# Mutating a minibinder against an Oceanobacillus DUF2653 protein

The target is a DUF2653 domain-containing protein from Oceanobacillus: MQKLIIPEEDIVLAICMYIAEEQNMSADDVQVELFYDDYTGFSAEVVTSSGKQEWMTKQIIAALRKWIKENLHADPYAGLKLDLDRRNGIYARLRYNS

The starting design is a 67-residue minibinder: MSSNESFFERASRRAGERLEEFREIDPEQYEEYRKIFEAAGEEGGSNKAAELLFALFLFIALRLAEA

The target site combines hydrophobic residues (Leu13, Met17, Trp67, Leu72) with acidic ones (Glu9, Asp10, Glu21, Asp28), and the binder faces it with helices 1 and 3. All structures and outcomes here are computed, and none has been tested experimentally. Each candidate mutates the incumbent, the best binder design so far, and is judged against it.

## A11I

Problem: Binder Ala11, in helix 1, has no steady target contact. For predicted binding, is A11I an upgrade or a downgrade?

Solution: Neither; a sideways move, so the starting design stays. Ile11 only grazes target Leu13, while binder Phe54 loses its packing there, perhaps cancelling any gain.

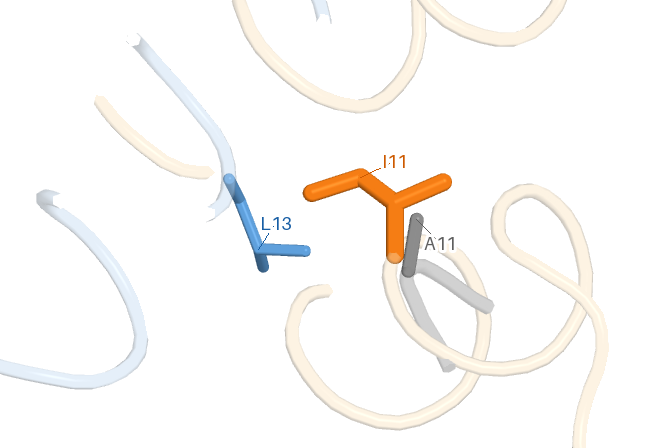
A11I beside target Leu13, with the old side chain gray, the new one orange and the target's residues blue. Here and below, any dashes link polar atoms that lie close in one sampled model; the text follows the consensus of the predictions, so the two can differ.

## F7V

Problem: Binder Phe7, in helix 1, rests against target Leu13, Cys16, Met17, Ala27 and Asp28, with a backbone hydrogen bond to Asp28. Is the interaction likely to be reinforced by F7V?

Solution: No, it is predicted to stay as is, and Phe7 remains. The candidate cannot be placed reliably, but the tie suggests the ring is dispensable.

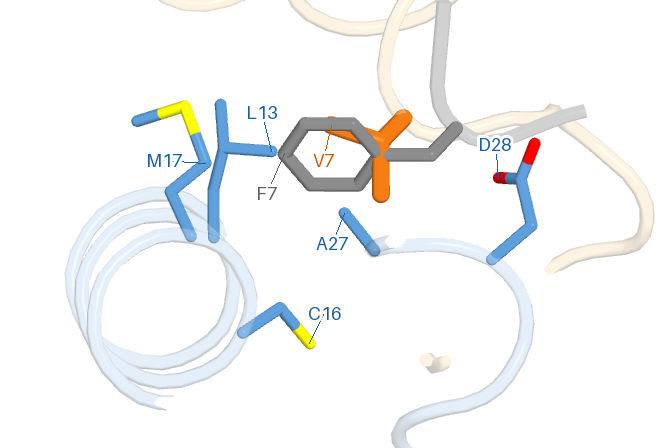
F7V with target Leu13, Cys16, Met17, Ala27 and Asp28.

## E51Q, L58A and F59I

Problem: In binder helix 3, Glu51 touches target Met17 and Trp67 near the like-charged Glu21, Leu58 touches target Trp67 and Leu72, and Phe59 touches target Asn71 and Leu72. Which direction does predicted binding move with E51Q, L58A and F59I?

Solution: Nowhere; it stays flat, and none is kept. Gln51 hydrogen-bonds to target Glu21, Ala58 retains both partners, Ile59 only brushes its pair, and binder Phe57 gains target Trp67. Gains and losses may offset each other.

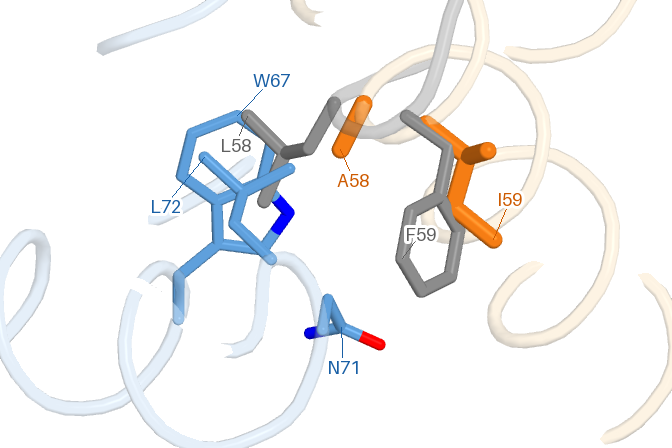
L58A and F59I with target Trp67, Asn71 and Leu72.

## F7Y

Problem: F7Y adds a hydroxyl to the binder ring lying against target Leu13, Cys16 and Met17. Is predicted binding enhanced?

Solution: No, diminished, so Phe7 stays. The new contacts are uncertain, though a hydroxyl could be costly to bury among these nonpolar side chains.

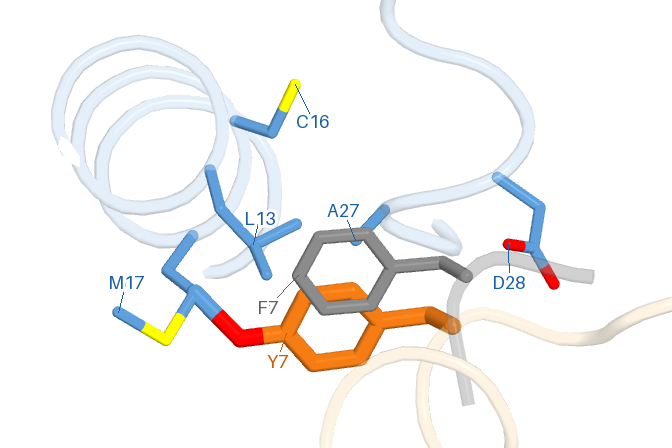
F7Y with target Leu13, Cys16, Met17, Ala27 and Asp28.

## R10Q

Problem: Binder Arg10, in helix 1, leans on target Leu13. For predicted binding, is the shorter, uncharged R10Q an upgrade or a downgrade?

Solution: A downgrade, and it is dropped. No dependable placement emerges, but losing a positive charge near an acidic surface is a plausible cost.

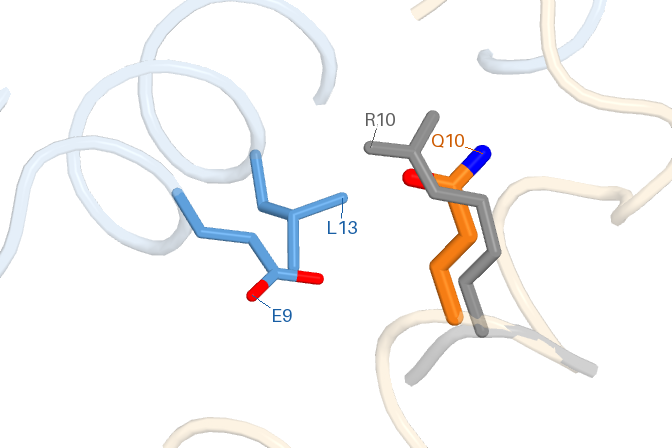
R10Q with target Glu9 and Leu13.

## R10Y

Problem: R10Y puts an aromatic ring where binder Arg10 meets target Leu13. Is the interaction likely to be reinforced?

Solution: No, it is predicted to be undermined, and Arg10 stays. The geometry is again unclear. With both glutamine and tyrosine falling short, arginine's charge or flexible reach probably matters.

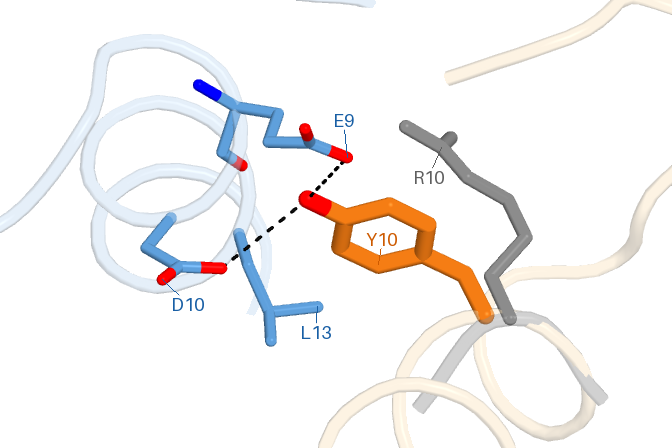
R10Y with target Glu9, Asp10 and Leu13.

## L58N

Problem: Binder Leu58 sits against target Trp67 and Leu72. Which direction does computed binding move with the polar L58N?

Solution: Nowhere, so the incumbent holds. Asn58 keeps target Trp67 and trades Leu72 for Asn71, apparently an even exchange.

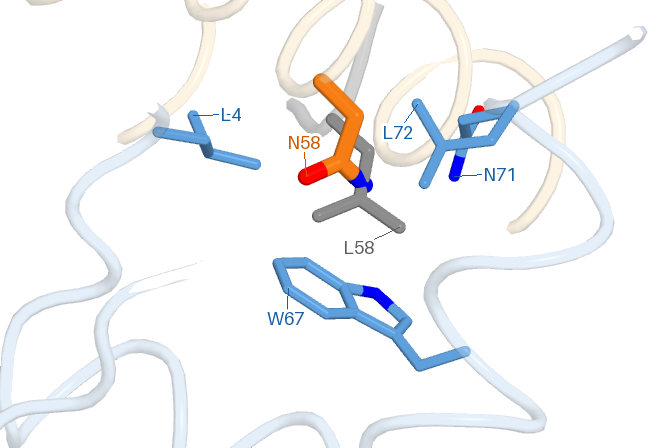
L58N with target Leu4, Trp67, Asn71 and Leu72.

## E66D

Problem: Binder Glu66, at the end of helix 3, skims target Gln2, Tyr96 and Ser98. Is predicted binding enhanced by E66D?

Solution: No, essentially unaltered, and Glu66 stays. Asp66 cannot be located with confidence, but shortening a peripheral side chain while preserving its charge probably changes little.

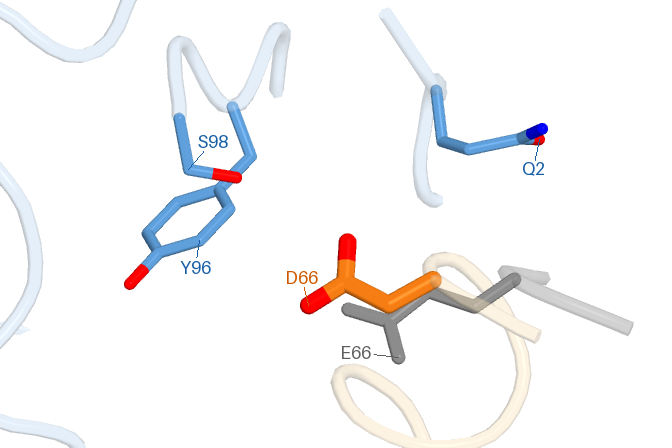
E66D with target Gln2, Tyr96 and Ser98.

## F7V, N47E and F54M

Problem: Binder Phe7 spans the target patch from Leu13 to Asp28. In helix 3, Asn47 hydrogen-bonds to the target backbone at Met25 and Ala27, and Phe54 covers target Leu13, Ala14 and Trp67. For predicted binding, are F7V, N47E and F54M together an upgrade or a downgrade?

Solution: Neither, and the set is not kept. The binder shifts: Val7 holds target Ala27 and Asp28, Glu47 has no steady partner, and Met54 meets target Asp10, Met17 and Trp67. Binder Phe8 and Ala11 gain packing, while Arg13 loses its salt bridge to target Glu9. The individual effects cannot be separated.

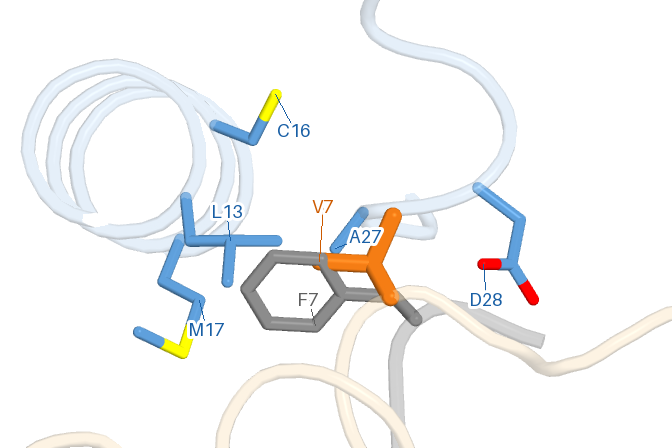
F7V with target Leu13, Cys16, Met17, Ala27 and Asp28.

## F7K, N47R and F57L

Problem: Binder Phe7 and Asn47 both engage the target around Ala27, while Phe57, in helix 3, just reaches target Asp10. Is the interaction likely to be reinforced by F7K, N47R and F57L?

Solution: No, the prediction leaves it as is, and the incumbent remains. The modelled arrangement is too uncertain to explain why.

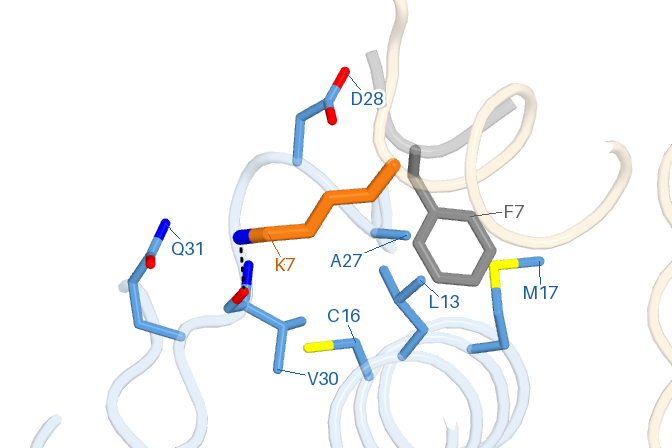
F7K with target residues including Leu13, Met17, Asp28 and Gln31.

## F57I

Problem: Binder Phe57 makes only glancing contact with target Asp10. Which direction does predicted binding move with F57I?

Solution: Upward, by a large margin, and this candidate becomes the incumbent. Ile57 merely brushes target Asp10 and Leu13, so its contacts do not explain the gain. A smaller side chain may let helix 3 settle more comfortably.

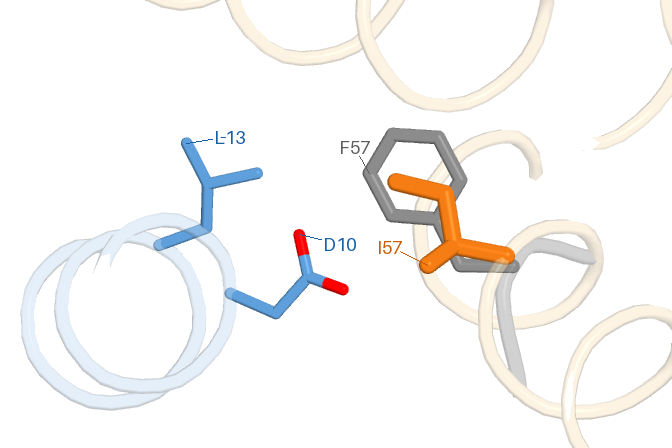
F57I with target Asp10 and Leu13.

## E51A

Problem: Binder Glu51 lies against target Trp67, close to the negative charge of target Glu21. Is predicted binding enhanced by E51A?

Solution: No, diminished, and Glu51 stays. Ala51 hardly reaches target Met17 and leaves Trp67. Side-chain length may matter more than relief from repulsion, consistent with the earlier tie for the candidate containing Gln51.

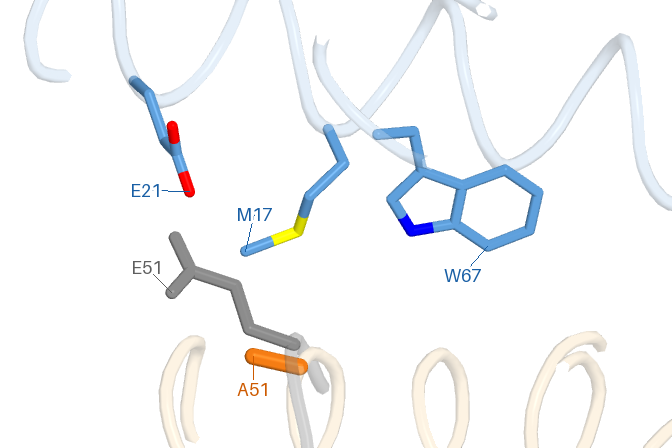
E51A with target Met17, Glu21 and Trp67.

## F8H, A11F and E66Y

Problem: Three binder residues touch lightly: Phe8 (helix 1) at target Asp28, Ala11 at target Leu13, and Glu66 at target Gln2 and Tyr96. For predicted binding, are F8H, A11F and E66Y an upgrade or a downgrade?

Solution: A large downgrade, and all are discarded. Added bulk might crowd the interface, but there is no trustworthy structure, and no single mutation can be blamed.

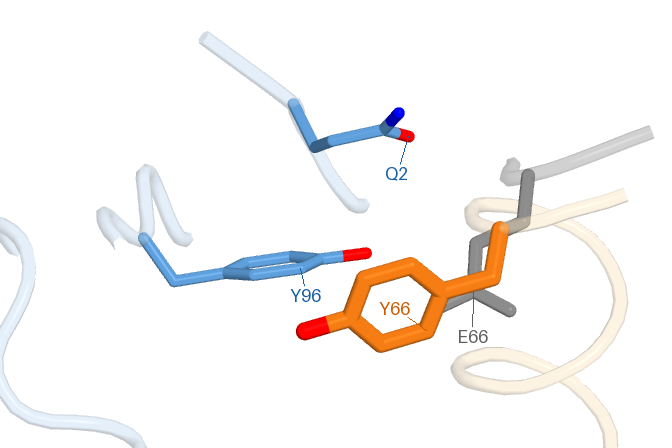
E66Y with target Gln2 and Tyr96.

## R14H

Problem: Binder Arg14, in helix 1, forms salt bridges with target Glu9 and Asp10 and touches Leu13. Is the interaction likely to be reinforced by R14H?

Solution: No, it is expected to be undermined, so Arg14 stays. His14 hydrogen-bonds to both acids, and binder Ala55 loses target Asn71. Mostly neutral histidine probably cannot replace arginine's charge attraction.

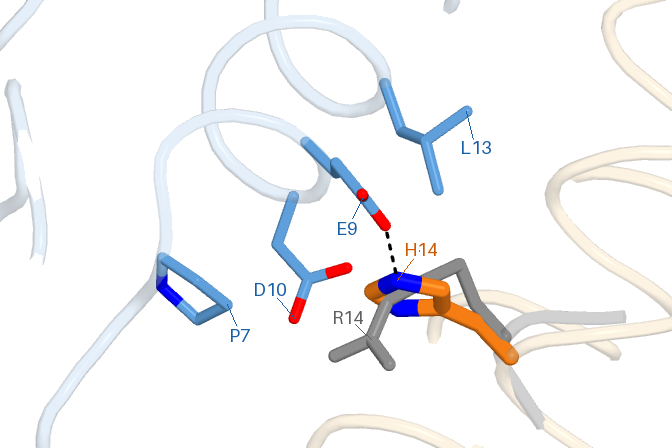
R14H with target Pro7, Glu9, Asp10 and Leu13.

## F54M

Problem: Binder Phe54 presses against target Asp10, Leu13, Ala14, Met17 and Trp67. Which direction does predicted binding move with F54M alone?

Solution: Upward, and F54M joins F57I in the incumbent. Met54 keeps all those partners except Asp10 and adds a backbone hydrogen bond with target Trp67. Binder Ile57 gains target Trp67 and binder Leu58 gains target Ile68, although binder Phe7 and Asn47 shed some contacts. Flexible methionine may let its helix fit more closely.

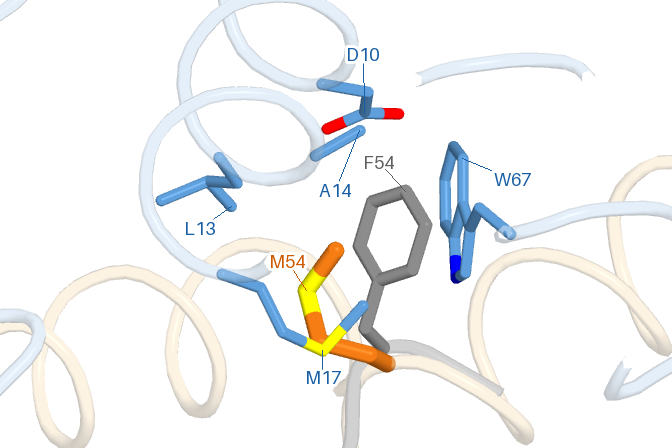
F54M with target Asp10, Leu13, Ala14, Met17 and Trp67.

## F8R

Problem: Binder Phe8 grazes target Asp28. Is predicted binding enhanced by F8R, which places a positive charge there?

Solution: No, greatly diminished, and Phe8 stays. Arg8 makes a backbone hydrogen bond with target Asp28 but no salt bridge, and binder Ala61 and Leu62 lose target Leu4. Both candidates replacing Phe8 fare badly, so its ring may support the binder's own fold.

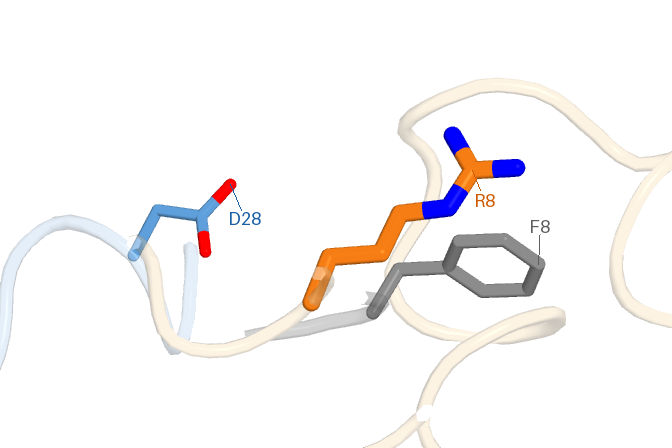
F8R with target Asp28.

## L58V

Problem: Binder Leu58 now nestles against target Trp67, Ile68 and Leu72. For predicted binding, is L58V an upgrade or a downgrade?

Solution: A large downgrade, so Leu58 remains. Val58 trades target Ile68 for Asn71, and binder Phe59 loses target Asn71 and Leu72. Size alone is an unlikely cause, since asparagine, and alanine in combination, are tolerated in the starting design. Valine's branching near the backbone may disturb the helix, or this incumbent may depend more on leucine.

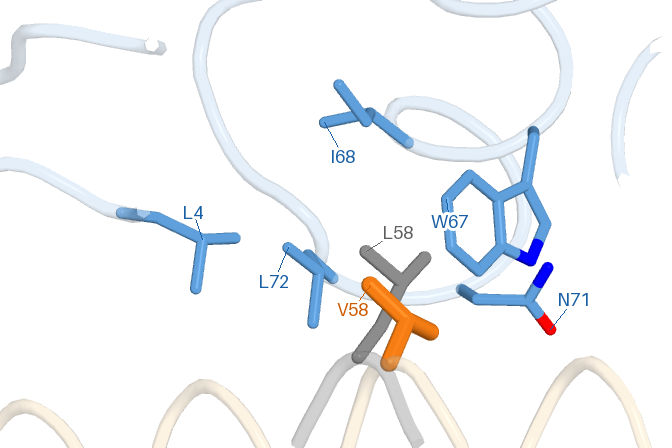
L58V with target Leu4, Trp67, Ile68, Asn71 and Leu72.

## F7V, G45D and F59Q

Problem: Binder Phe7 touches target Leu13, Cys16 and Ala27 and hydrogen-bonds to Asp28. Binder Gly45, in a loop, has no steady partner, and Phe59 rests on target Asn71 and Leu72. Is the interaction likely to be reinforced by F7V, G45D and F59Q?

Solution: Yes, it is predicted to be reinforced, and all three enter the incumbent. Val7 sits on target Ala27 and Asp28, preserving the backbone hydrogen bond, Asp45 makes no lasting contact, and Gln59 hydrogen-bonds to the backbone of target Asn71. Binder Asn47 regains its bonds to target Met25 and Ala27. These polar contacts may help, but no mutation earns the credit alone.

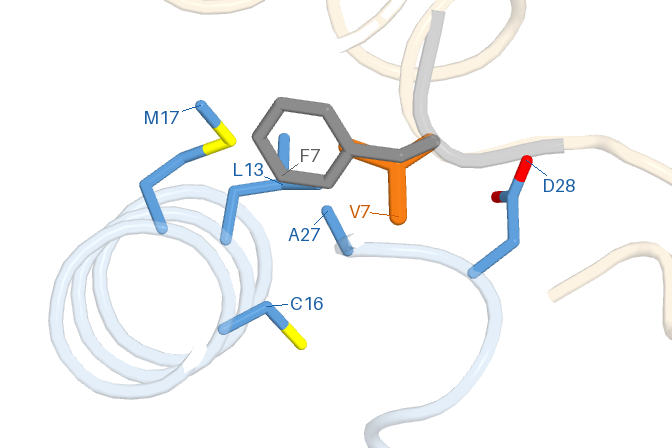
F7V with target Leu13, Cys16, Met17, Ala27 and Asp28.

## V7L

Problem: Binder Val7 contacts target Ala27 and Asp28. Which direction does predicted binding move with the longer V7L?

Solution: Downward, so Val7 stays. Leu7 reaches target Leu13, Cys16, Met17 and Ala27, while binder Glu17 comes near the like-charged target Glu9. That repulsion may contribute, but the contacts give no clear explanation.

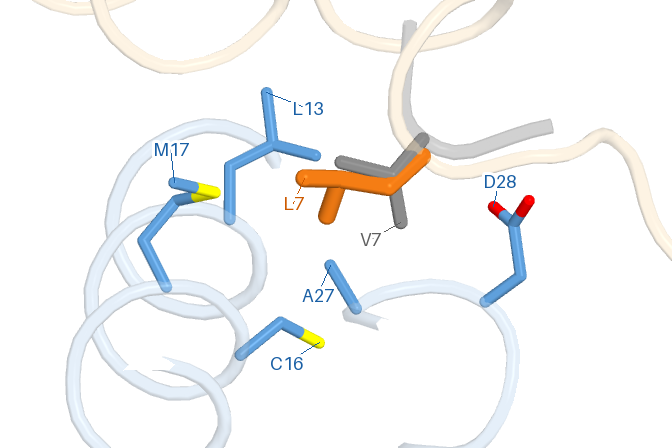
V7L with target Leu13, Cys16, Met17, Ala27 and Asp28.

## What the target wants

The best design carries F7V, G45D, F54M, F57I and F59Q. Its interface is modelled with confidence, and it is predicted to bind far better than the start.

Its sequence is: MSSNESVFERASRRAGERLEEFREIDPEQYEEYRKIFEAAGEEGDSNKAAELLMALILQIALRLAEA

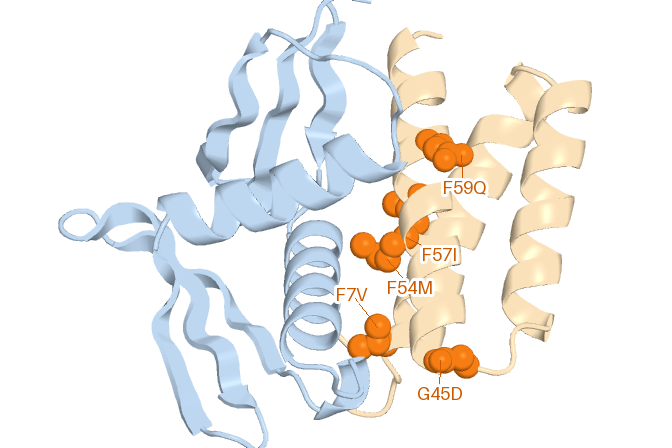
The final complex, with the target pale blue, the binder pale orange and side chains that differ from the start as orange spheres.

The predictions favor an aliphatic face on binder helix 3: flexible Met54 against target Leu13, Ala14 and Trp67, Leu58 against target Trp67, Ile68 and Leu72, and isoleucine alongside at 57. On helix 1 they favor arginines, with Arg10 on target Leu13 and Arg13 and Arg14 pairing with target Glu9 and Asp10. At the edges, the favored design has compact Val7 by target Ala27 and Asp28, while binder Asn47 and Gln59 hydrogen-bond to the target backbone.

In the binder, the predictions disfavor replacing Phe8, Arg10 or Arg14, trimming Glu51 to alanine, and placing valine at 58 or tyrosine or leucine at 7. Overall fit appears to count for more than touching additional target residues.